# Substitutions in an antibody Fv against a Halosegnis metal-binding protein

A lone tyrosine is the only aromatic residue in this site on a metal-binding protein from Halosegnis. The helices and loops around it are rich in acidic side chains and also expose a few alanines.

Target sequence, possibly a single domain: MRKQELLHVHALLAAVEQFCETTLDTEVDTETYERLRVRPNSIHASKRSHEDAVFALARALDESVTEPSASESVESTTELTAD

Starting Fv: VH: QVQLVQSGAEVKKPGSSVKVSCKASGGSISSFAIGWVRQAPGQGLEWVGSVRASEGTTNYARKFQGRVTITADKSSNIAYMELTSLRFEDTAVYYCARVKPFWLTVVPGIDHYKINVWGQGTTVTVSS VL: QSALTQPPSASGSPGQSVTISCTGTYNDVGRMDSISWYQQHAGKVPKLMIFEVSNRFSGVPDRFSGSKSGNTASLTVSGLQAEDEADYYCSSSTDVTYSHVFGGGTKLTVL

Predicted structure:
């Protein structure tokens, strides 16, 4: 992947993370991404640094979707939680 | 949905200390920073400091440096603010708040932050 | 003194537009991109309205808008309603991670 294409992917994932938090009320643990200190606008950072940042974001987003940190909606247990 | 619930009102004498608690629910304090903001009667909002529990990092506004300690207990999901050597001027409502970063900034190497969830506030009254 | 300067008060009649300013020092231009606006009704907790100058937080009506020019950020409330009467605070990030500074606040009165 070219560095320019990687930067677009980085910006997209950063935007998705913000959307998850501000619109979907989804908790995303971005601690690893925060510590890397590489952002979509870190133009002088290496391609490898942006790759690490992209993987950190992707992993954080994946864990927020597959982790049962937010309780499953009562709709998934339908019969006992009929409101 | 993250909610922050604070400990009850405190009445303290000058020179004493107060420790306010802030319990999070609907999310882990490992996933965000807890900030503290105070408001004296009839006055504006004033930043006190914050803790990022996962990193163990803290910041304190210069005005409070040396008198404030902000901590977090990840196992109980509670953050604390302790203010020592209390003065009459420390009479205020103390809020805890969730502080979240914003990554899509124009200036490289600079993150921005927003406060999107507030606790109900804890009134601390310093009187003799 | 706050590093962010707001007028102490503003007013307008129902249906009008009101603009509240928030001015930083010249050296804070990059920080003016981080401006958030908070609404506080009397006796209530603050509420995030706008972040990053112009982004409305979830649930905020589109009659609230934010902008900036140079070192001055602005909150504009169009179609003013009685419930808009509140105190409004701007805030910015600092060069310290997870740190903020607040403006002095503006009391908005609906006439």
């Amino acid at each position: 992947m070219r560095k320019q294409e990687l930067l677009h992917v980085h910006a997209l994932l950063a935007a998705v993370e913000q959307f998850c938090e501000t619109t979907l009320d989804t908790e995303v643990d971005t601690e690893t991404y925060e510590r890397l200190r590489v952002r979509p606008n870190s133009i002088h950072a290496s391609k490898r640094s942006h790759e690490d940042a992209v993987f950190a974001l992707a992993r954080a987003l994946d864990e927020s979707v597959t982790e049962p940190s937010a309780s499953e909606s009562v709709e998934s247990t339908t019969e006992l939680t009929a409101d | 949905q993250v909610q922050l619930v604070q400990s009850g009102a405190e009445v303290k004498k000058p020179g004493s200390s107060v420790k306010v608690s802030c319990k999070a629910s609907g999310g882990s304090i490992s996933s965000f920073a807890i900030g503290w903001v105070r408001q004296a009667p009839g006055q504006g909002l004033e930043w006190v400091g914050s803790v990022r529990a996962s990193e163990g990092t803290t910041n304190y506004a210069r005005k409070f440096q040396g008198r404030v300690t902000i901590t977090a207990d990840k196992s109980s999901n509670i953050a604390y603010m302790e203010l020592t050597s209390l003065r009459f001027e420390d009479t205020a409502v103390y809020y805890c708040a969730r502080v979240k970063p914003f990554w899509l900034t124009v200036v490289p190497g600079i993150d921005h932050y927003k406060i999107n969830v507030w606790g109900q506030g804890t009134t601390v009254t310093v009187s003799s | 003194q706050s590093a962010l300067t707001q007028p102490p008060s503003a007013s307008g009649s129902p249906g009008q537009s009101v603009t509240i300013s928030c001015t930083g020092t010249y050296n804070d231009v990059g920080r003016m991109d981080s401006i958030s606006w908070y609404q506080q009704h009397a006796g209530k907790v603050p509420k995030l309205m706008i972040f990053e100058v112009s982004n409305r937080f979830s649930g905020v009506p589109d009659r609230f808008s934010g902008s900036k020019s140079g070192n001055t950020a602005s909150l504009t409330v169009s179609g003013l309603q009685a419930e808009d009467e509140a105190d409004y605070y701007c805030s910015s990030s600092t060069d310290v991670t997870y740190s903020h500074v607040f403006g002095g606040g503006t009391k908005l009165t609906v006439l």

Nothing here is measured in a lab: the structures and the effect of every substitution are computed predictions. Heavy- and light-chain residues carry the prefixes H: and L:, while target residues have none. Numbering runs sequentially along each chain. Each mutant is compared with the baseline, the best design up to that point.

## H:K100D

Put simply, H:K100D is predicted to make this binder stick much less tightly. In the baseline, this CDR-H3 lysine forms a salt bridge with E21. The mutant cannot be placed reliably on the target. A likely reason is that the charge reversal removes an attraction and brings a carboxylate toward an acidic surface.

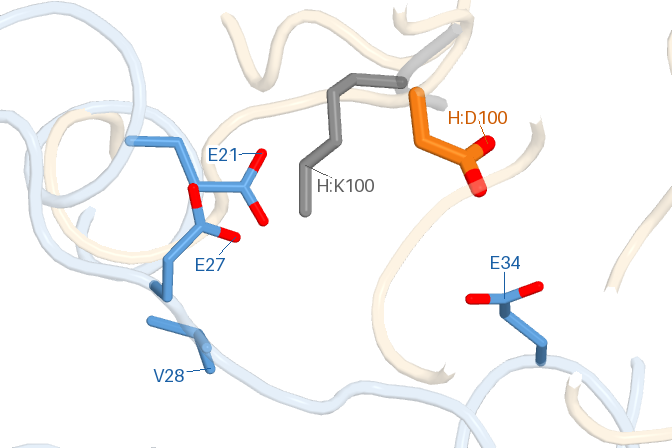
H:K100D overlaid on the baseline pose near E21, E27, V28 and E34, with the old side chain gray, the new one orange and target residues blue. The close-ups each come from a single predicted structure, whose polar contacts are dashed; a bond that most other predictions lack is treated as absent in the text.

## H:W103D

H:W103D is probably a far worse binder. The CDR-H3 tryptophan rests against A14, Q18, T30, Y33, E34 and R39 and hydrogen-bonds to E17. With aspartate, no dependable pose emerges. A small anion presumably cannot cover the same surface, nor can it donate a hydrogen bond as the indole NH does.

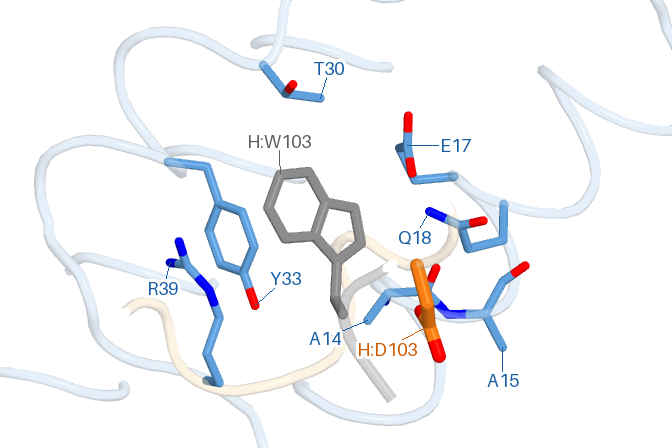
H:W103D overlaid on the baseline pose, with target residues including E17, Q18, Y33 and R39.

## H:W103E

Per the model, H:W103E probably lowers affinity sharply. Glutamate reaches farther than aspartate, yet the pose is again uncertain. Both substitutions remove the ring and add negative charge near E17 and E34, so the two possible costs cannot be separated.

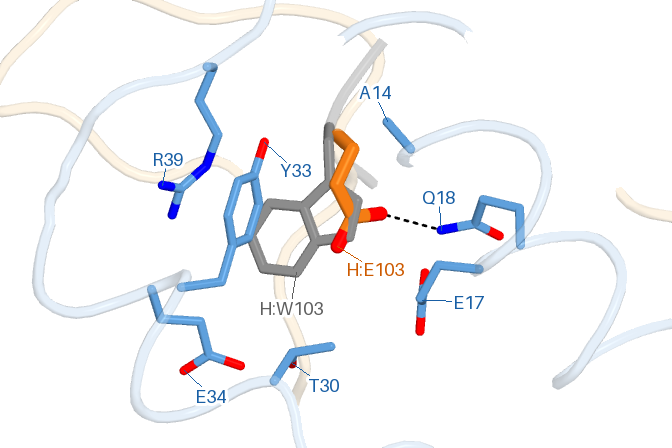
H:W103E with target residues including E17, Y33, E34 and R39.

## H:S30V

The predicted interaction between the target and the H:S30V mutant is essentially unaffected. This CDR-H1 serine has no consistent target contact, and valine only grazes E31. The position seems too peripheral for the added hydrophobic bulk to matter. The starting design remains the baseline.

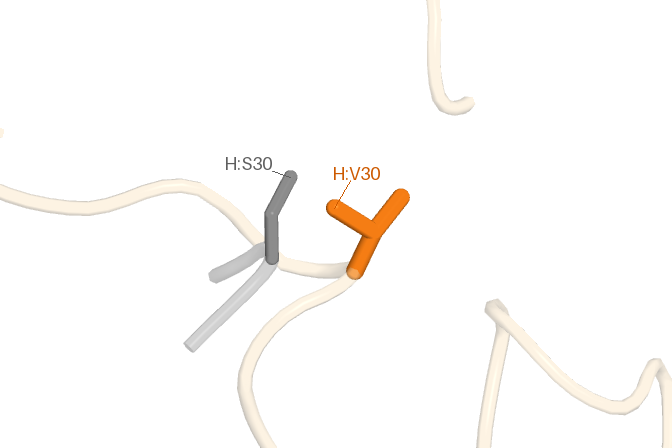
H:S30V, with no target residue near enough to draw.

## H:R98Y

H:R98Y is expected to make the binder hold the target more tightly. At the base of CDR-H3, arginine forms a salt bridge with E27, whereas tyrosine both hydrogen-bonds to E27 and lies against it. H:K100 now forms a salt bridge with E27, and H:N116 gains a hydrogen bond to E21.

Elsewhere, the contacts of H:S54 with E31 and H:W103 with A14 disappear, and H:D111 replaces H:E55 as the acid close to E34. The benefit may come from adding ring packing while a neighboring lysine takes over the charge pairing. This mutant becomes the baseline.

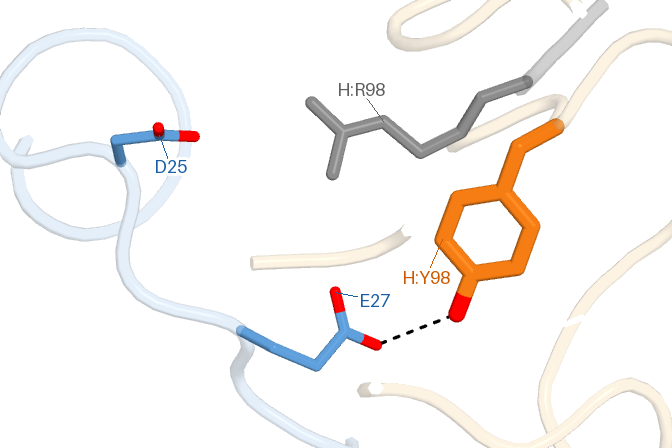
H:R98Y beside D25 and E27.

## H:P108I

The prediction for H:P108I is a much weaker binder. The CDR-H3 proline sits against N41, and the isoleucine mutant has no well-defined placement. Proline restricts the backbone, so it may shape the loop in a way that another nonpolar residue does not.

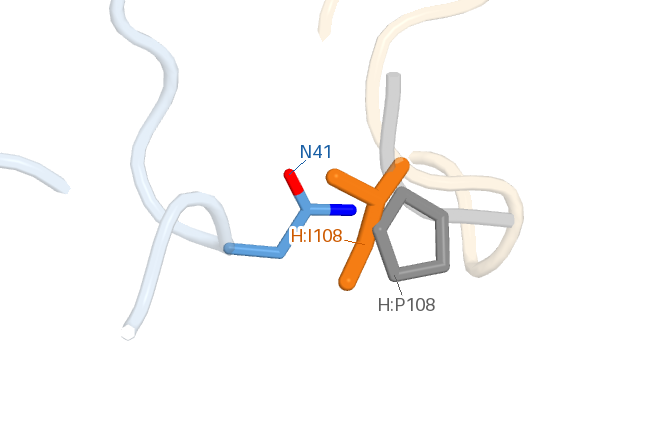
H:P108I beside N41.

## H:L104Q

According to the model, H:L104Q probably causes a large drop in affinity. Leucine, in CDR-H3, covers A14 and A15, while glutamine keeps no lasting target contact. H:K100 gains a hydrogen bond to the V28 backbone and H:W103 regains A14, but H:N116 loses its bond to E21 and L:Y98 its packing against E34. A polar amide is plausibly a poor match for the alanine methyl groups.

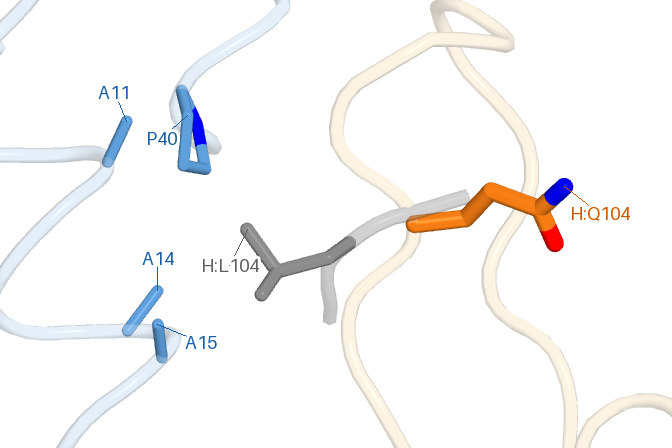
H:L104Q with A11, A14, A15 and P40.

## H:F32K

With H:F32K, the modelled interaction suffers. The CDR-H1 phenylalanine lightly brushes E27, V28, D29 and T30. Lysine makes a salt bridge with E27, and H:S31 gains contact with E31. However, H:Y98 loses its hydrogen bond to E27 and H:K100 its packing against E21. The new charge may compete for an already engaged glutamate, and the lost phenyl ring may matter too.

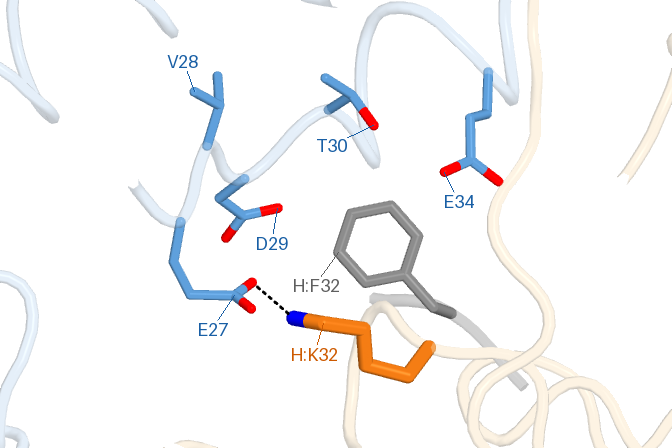
H:F32K with E27, V28, D29, T30 and E34.

## H:L104I

In short, H:L104I is predicted to loosen binding greatly. Leucine's contact with A14 and A15 gives way to a complex with no trustworthy pose. Isoleucine is just as large and similarly nonpolar but branches closer to the backbone. Taken with the glutamine result, this suggests that the position needs leucine's shape as well as its hydrophobicity.

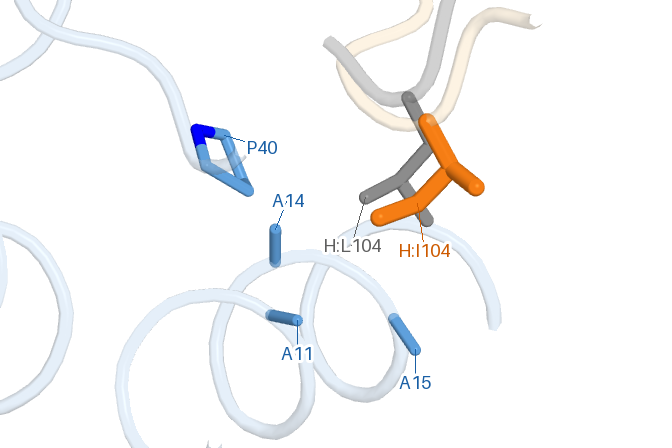
H:L104I with A11, A14, A15 and P40.

## H:F32Y

H:F32Y is probably a worse binder. Where phenylalanine makes only glancing contact, tyrosine hydrogen-bonds to T30 and to the backbones of V28 and T30. H:D111 also no longer sits near the like charge of E34. These changes look favorable and do not explain the result. Both lysine and tyrosine add polar contacts here and fare worse, hinting that a plain nonpolar ring fits better.

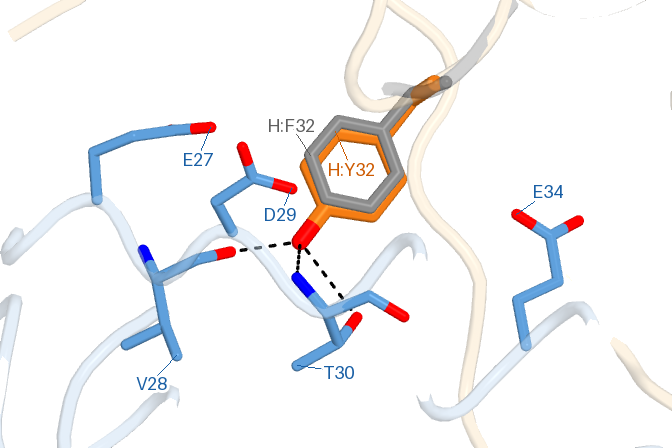
H:F32Y with E27, V28, D29, T30 and E34.

## H:R52K

By the model's estimate, H:R52K probably boosts affinity. The CDR-H2 arginine leans against E34 and forms a salt bridge with it. Lysine keeps the salt bridge without the packing, and nearby H:S54 gains a hydrogen bond to E31. The slimmer cation may let the loop settle more favorably against this acidic helix. The substitution joins H:R98Y in the baseline.

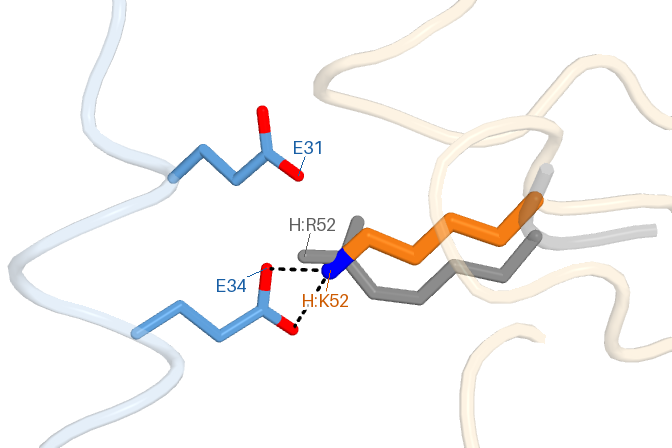
H:R52K with E31 and E34.

## H:S30A

The computed interaction is about the same for the H:S30A mutant. Serine in the current baseline only skims E31, and so does alanine. As with valine, the hydroxyl appears dispensable at this edge of the interface. The baseline keeps serine.

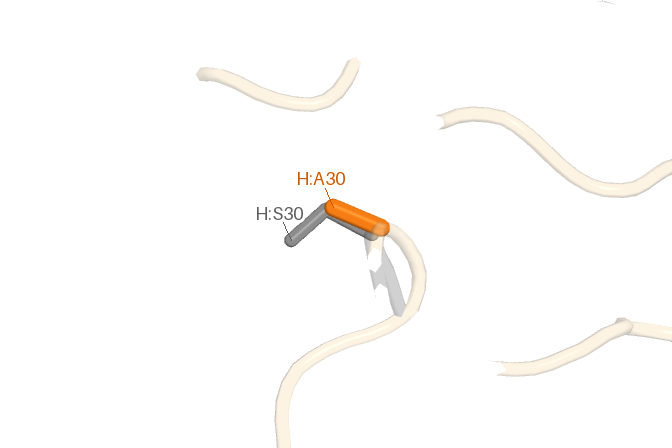
H:S30A, with no target residue within drawing range.

## H:S31T

Simply put, H:S31T is expected to leave the binder sticking about as tightly as before. The CDR-H1 serine hydrogen-bonds to D29 and E31, while threonine just rests against D29. H:W103 also loses its hydrogen bond to E17. These bonds may contribute little, or the new packing may offset them. The substitution is not carried forward.

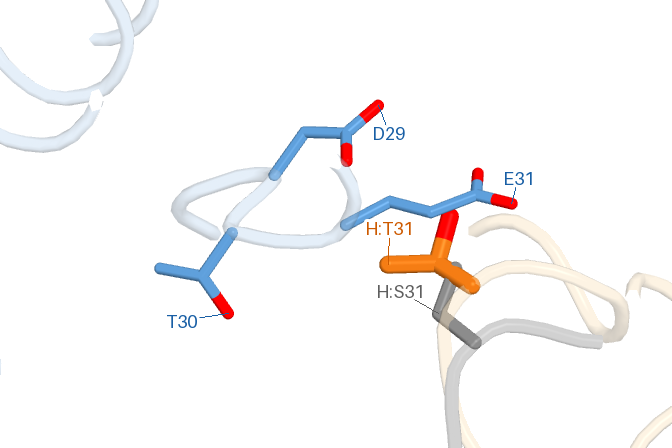
H:S31T with D29, T30 and E31.

## H:F102D

H:F102D reads as a far poorer binder in the prediction. The CDR-H3 phenylalanine lies against Q18, and aspartate leaves the binding pose unresolved. The likely costs are the lost aromatic surface and a new negative charge facing the helix that carries E17 and E21.

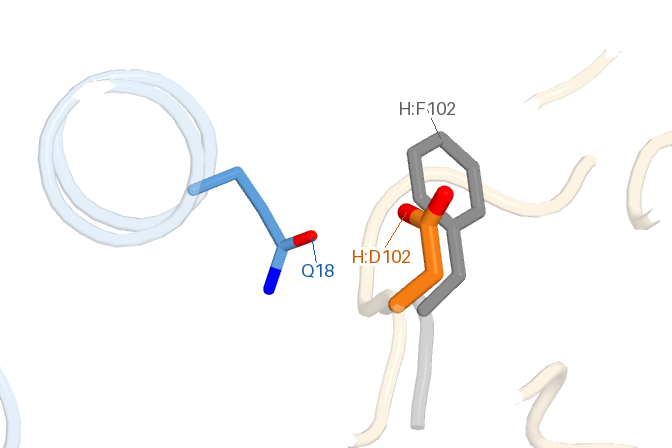
H:F102D beside Q18.

## L:F57I

Per the model, L:F57I probably reduces affinity. Both side chains contact T22 from CDR-L2, but the mutant loses the backbone-to-backbone hydrogen bond between L:S58 and T22, along with the bond from H:N116 to E21. The flat ring may position this edge of the Fv better than a branched side chain does.

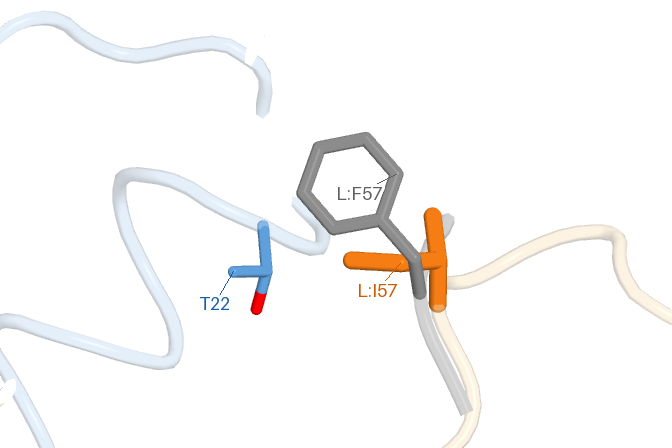
L:F57I beside T22.

## H:L104S

The predicted interaction suffers heavily with H:L104S. Leucine's packing against A14 and A15 is gone, serine makes a backbone hydrogen bond to N41, and the Fv shifts on the target. H:F102 loses Q18, H:W103 loses its bond to E17, and H:T105 loses its backbone bond to N41. New contacts, including a salt bridge from H:K100 to E17, do not compensate. Like glutamine and isoleucine, serine apparently cannot reproduce leucine's fit.

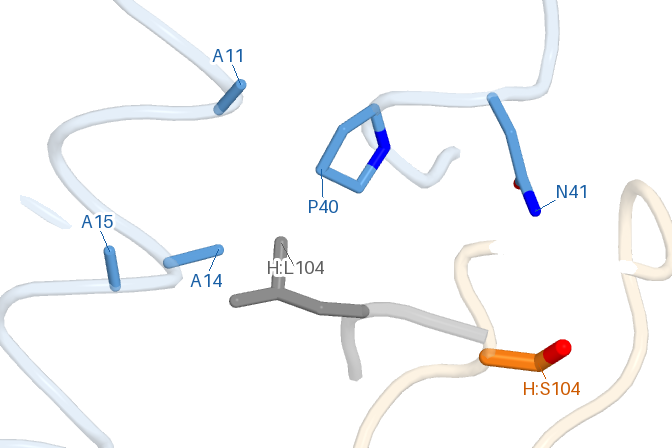
H:L104S with A11, A14, A15, P40 and N41.

## The resulting design

The best design overall is H:R52K/H:R98Y. It is predicted to bind better than the starting Fv, with moderate confidence in the modelled interface.

Final sequence: VH: QVQLVQSGAEVKKPGSSVKVSCKASGGSISSFAIGWVRQAPGQGLEWVGSVKASEGTTNYARKFQGRVTITADKSSNIAYMELTSLRFEDTAVYYCAYVKPFWLTVVPGIDHYKINVWGQGTTVTVSS VL: QSALTQPPSASGSPGQSVTISCTGTYNDVGRMDSISWYQQHAGKVPKLMIFEVSNRFSGVPDRFSGSKSGNTASLTVSGLQAEDEADYYCSSSTDVTYSHVFGGGTKLTVL

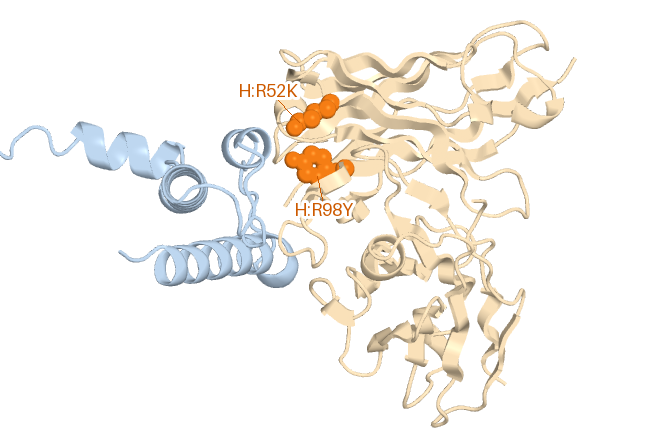
The final complex, with the target pale blue, the binder pale orange and the side chains of H:R52K/H:R98Y as orange spheres.

## What this target wants

The predictions favor an interface built on CDR-H3: aromatic H:F102 against Q18, bulky H:W103 against T30, Y33, E34 and R39, leucine specifically at H:L104 over A14 and A15, and proline at H:P108 beside N41.

For the acidic residues, they favor H:K100 near E21 and E27, tyrosine over arginine at H:Y98 against E27, and lysine over arginine at H:K52 against E34. Phenylalanine is preferred to the replacements tried at H:F32 and L:F57, while H:S30 and H:S31 tolerate the small side chains tested.

The predictions argue against acids in place of H:K100, H:F102 or H:W103, and against even a conservative swap at H:L104. They also caution against choosing a substitution just because it adds a salt bridge or hydrogen bond, since both do so at H:F32 and still weaken modelled binding.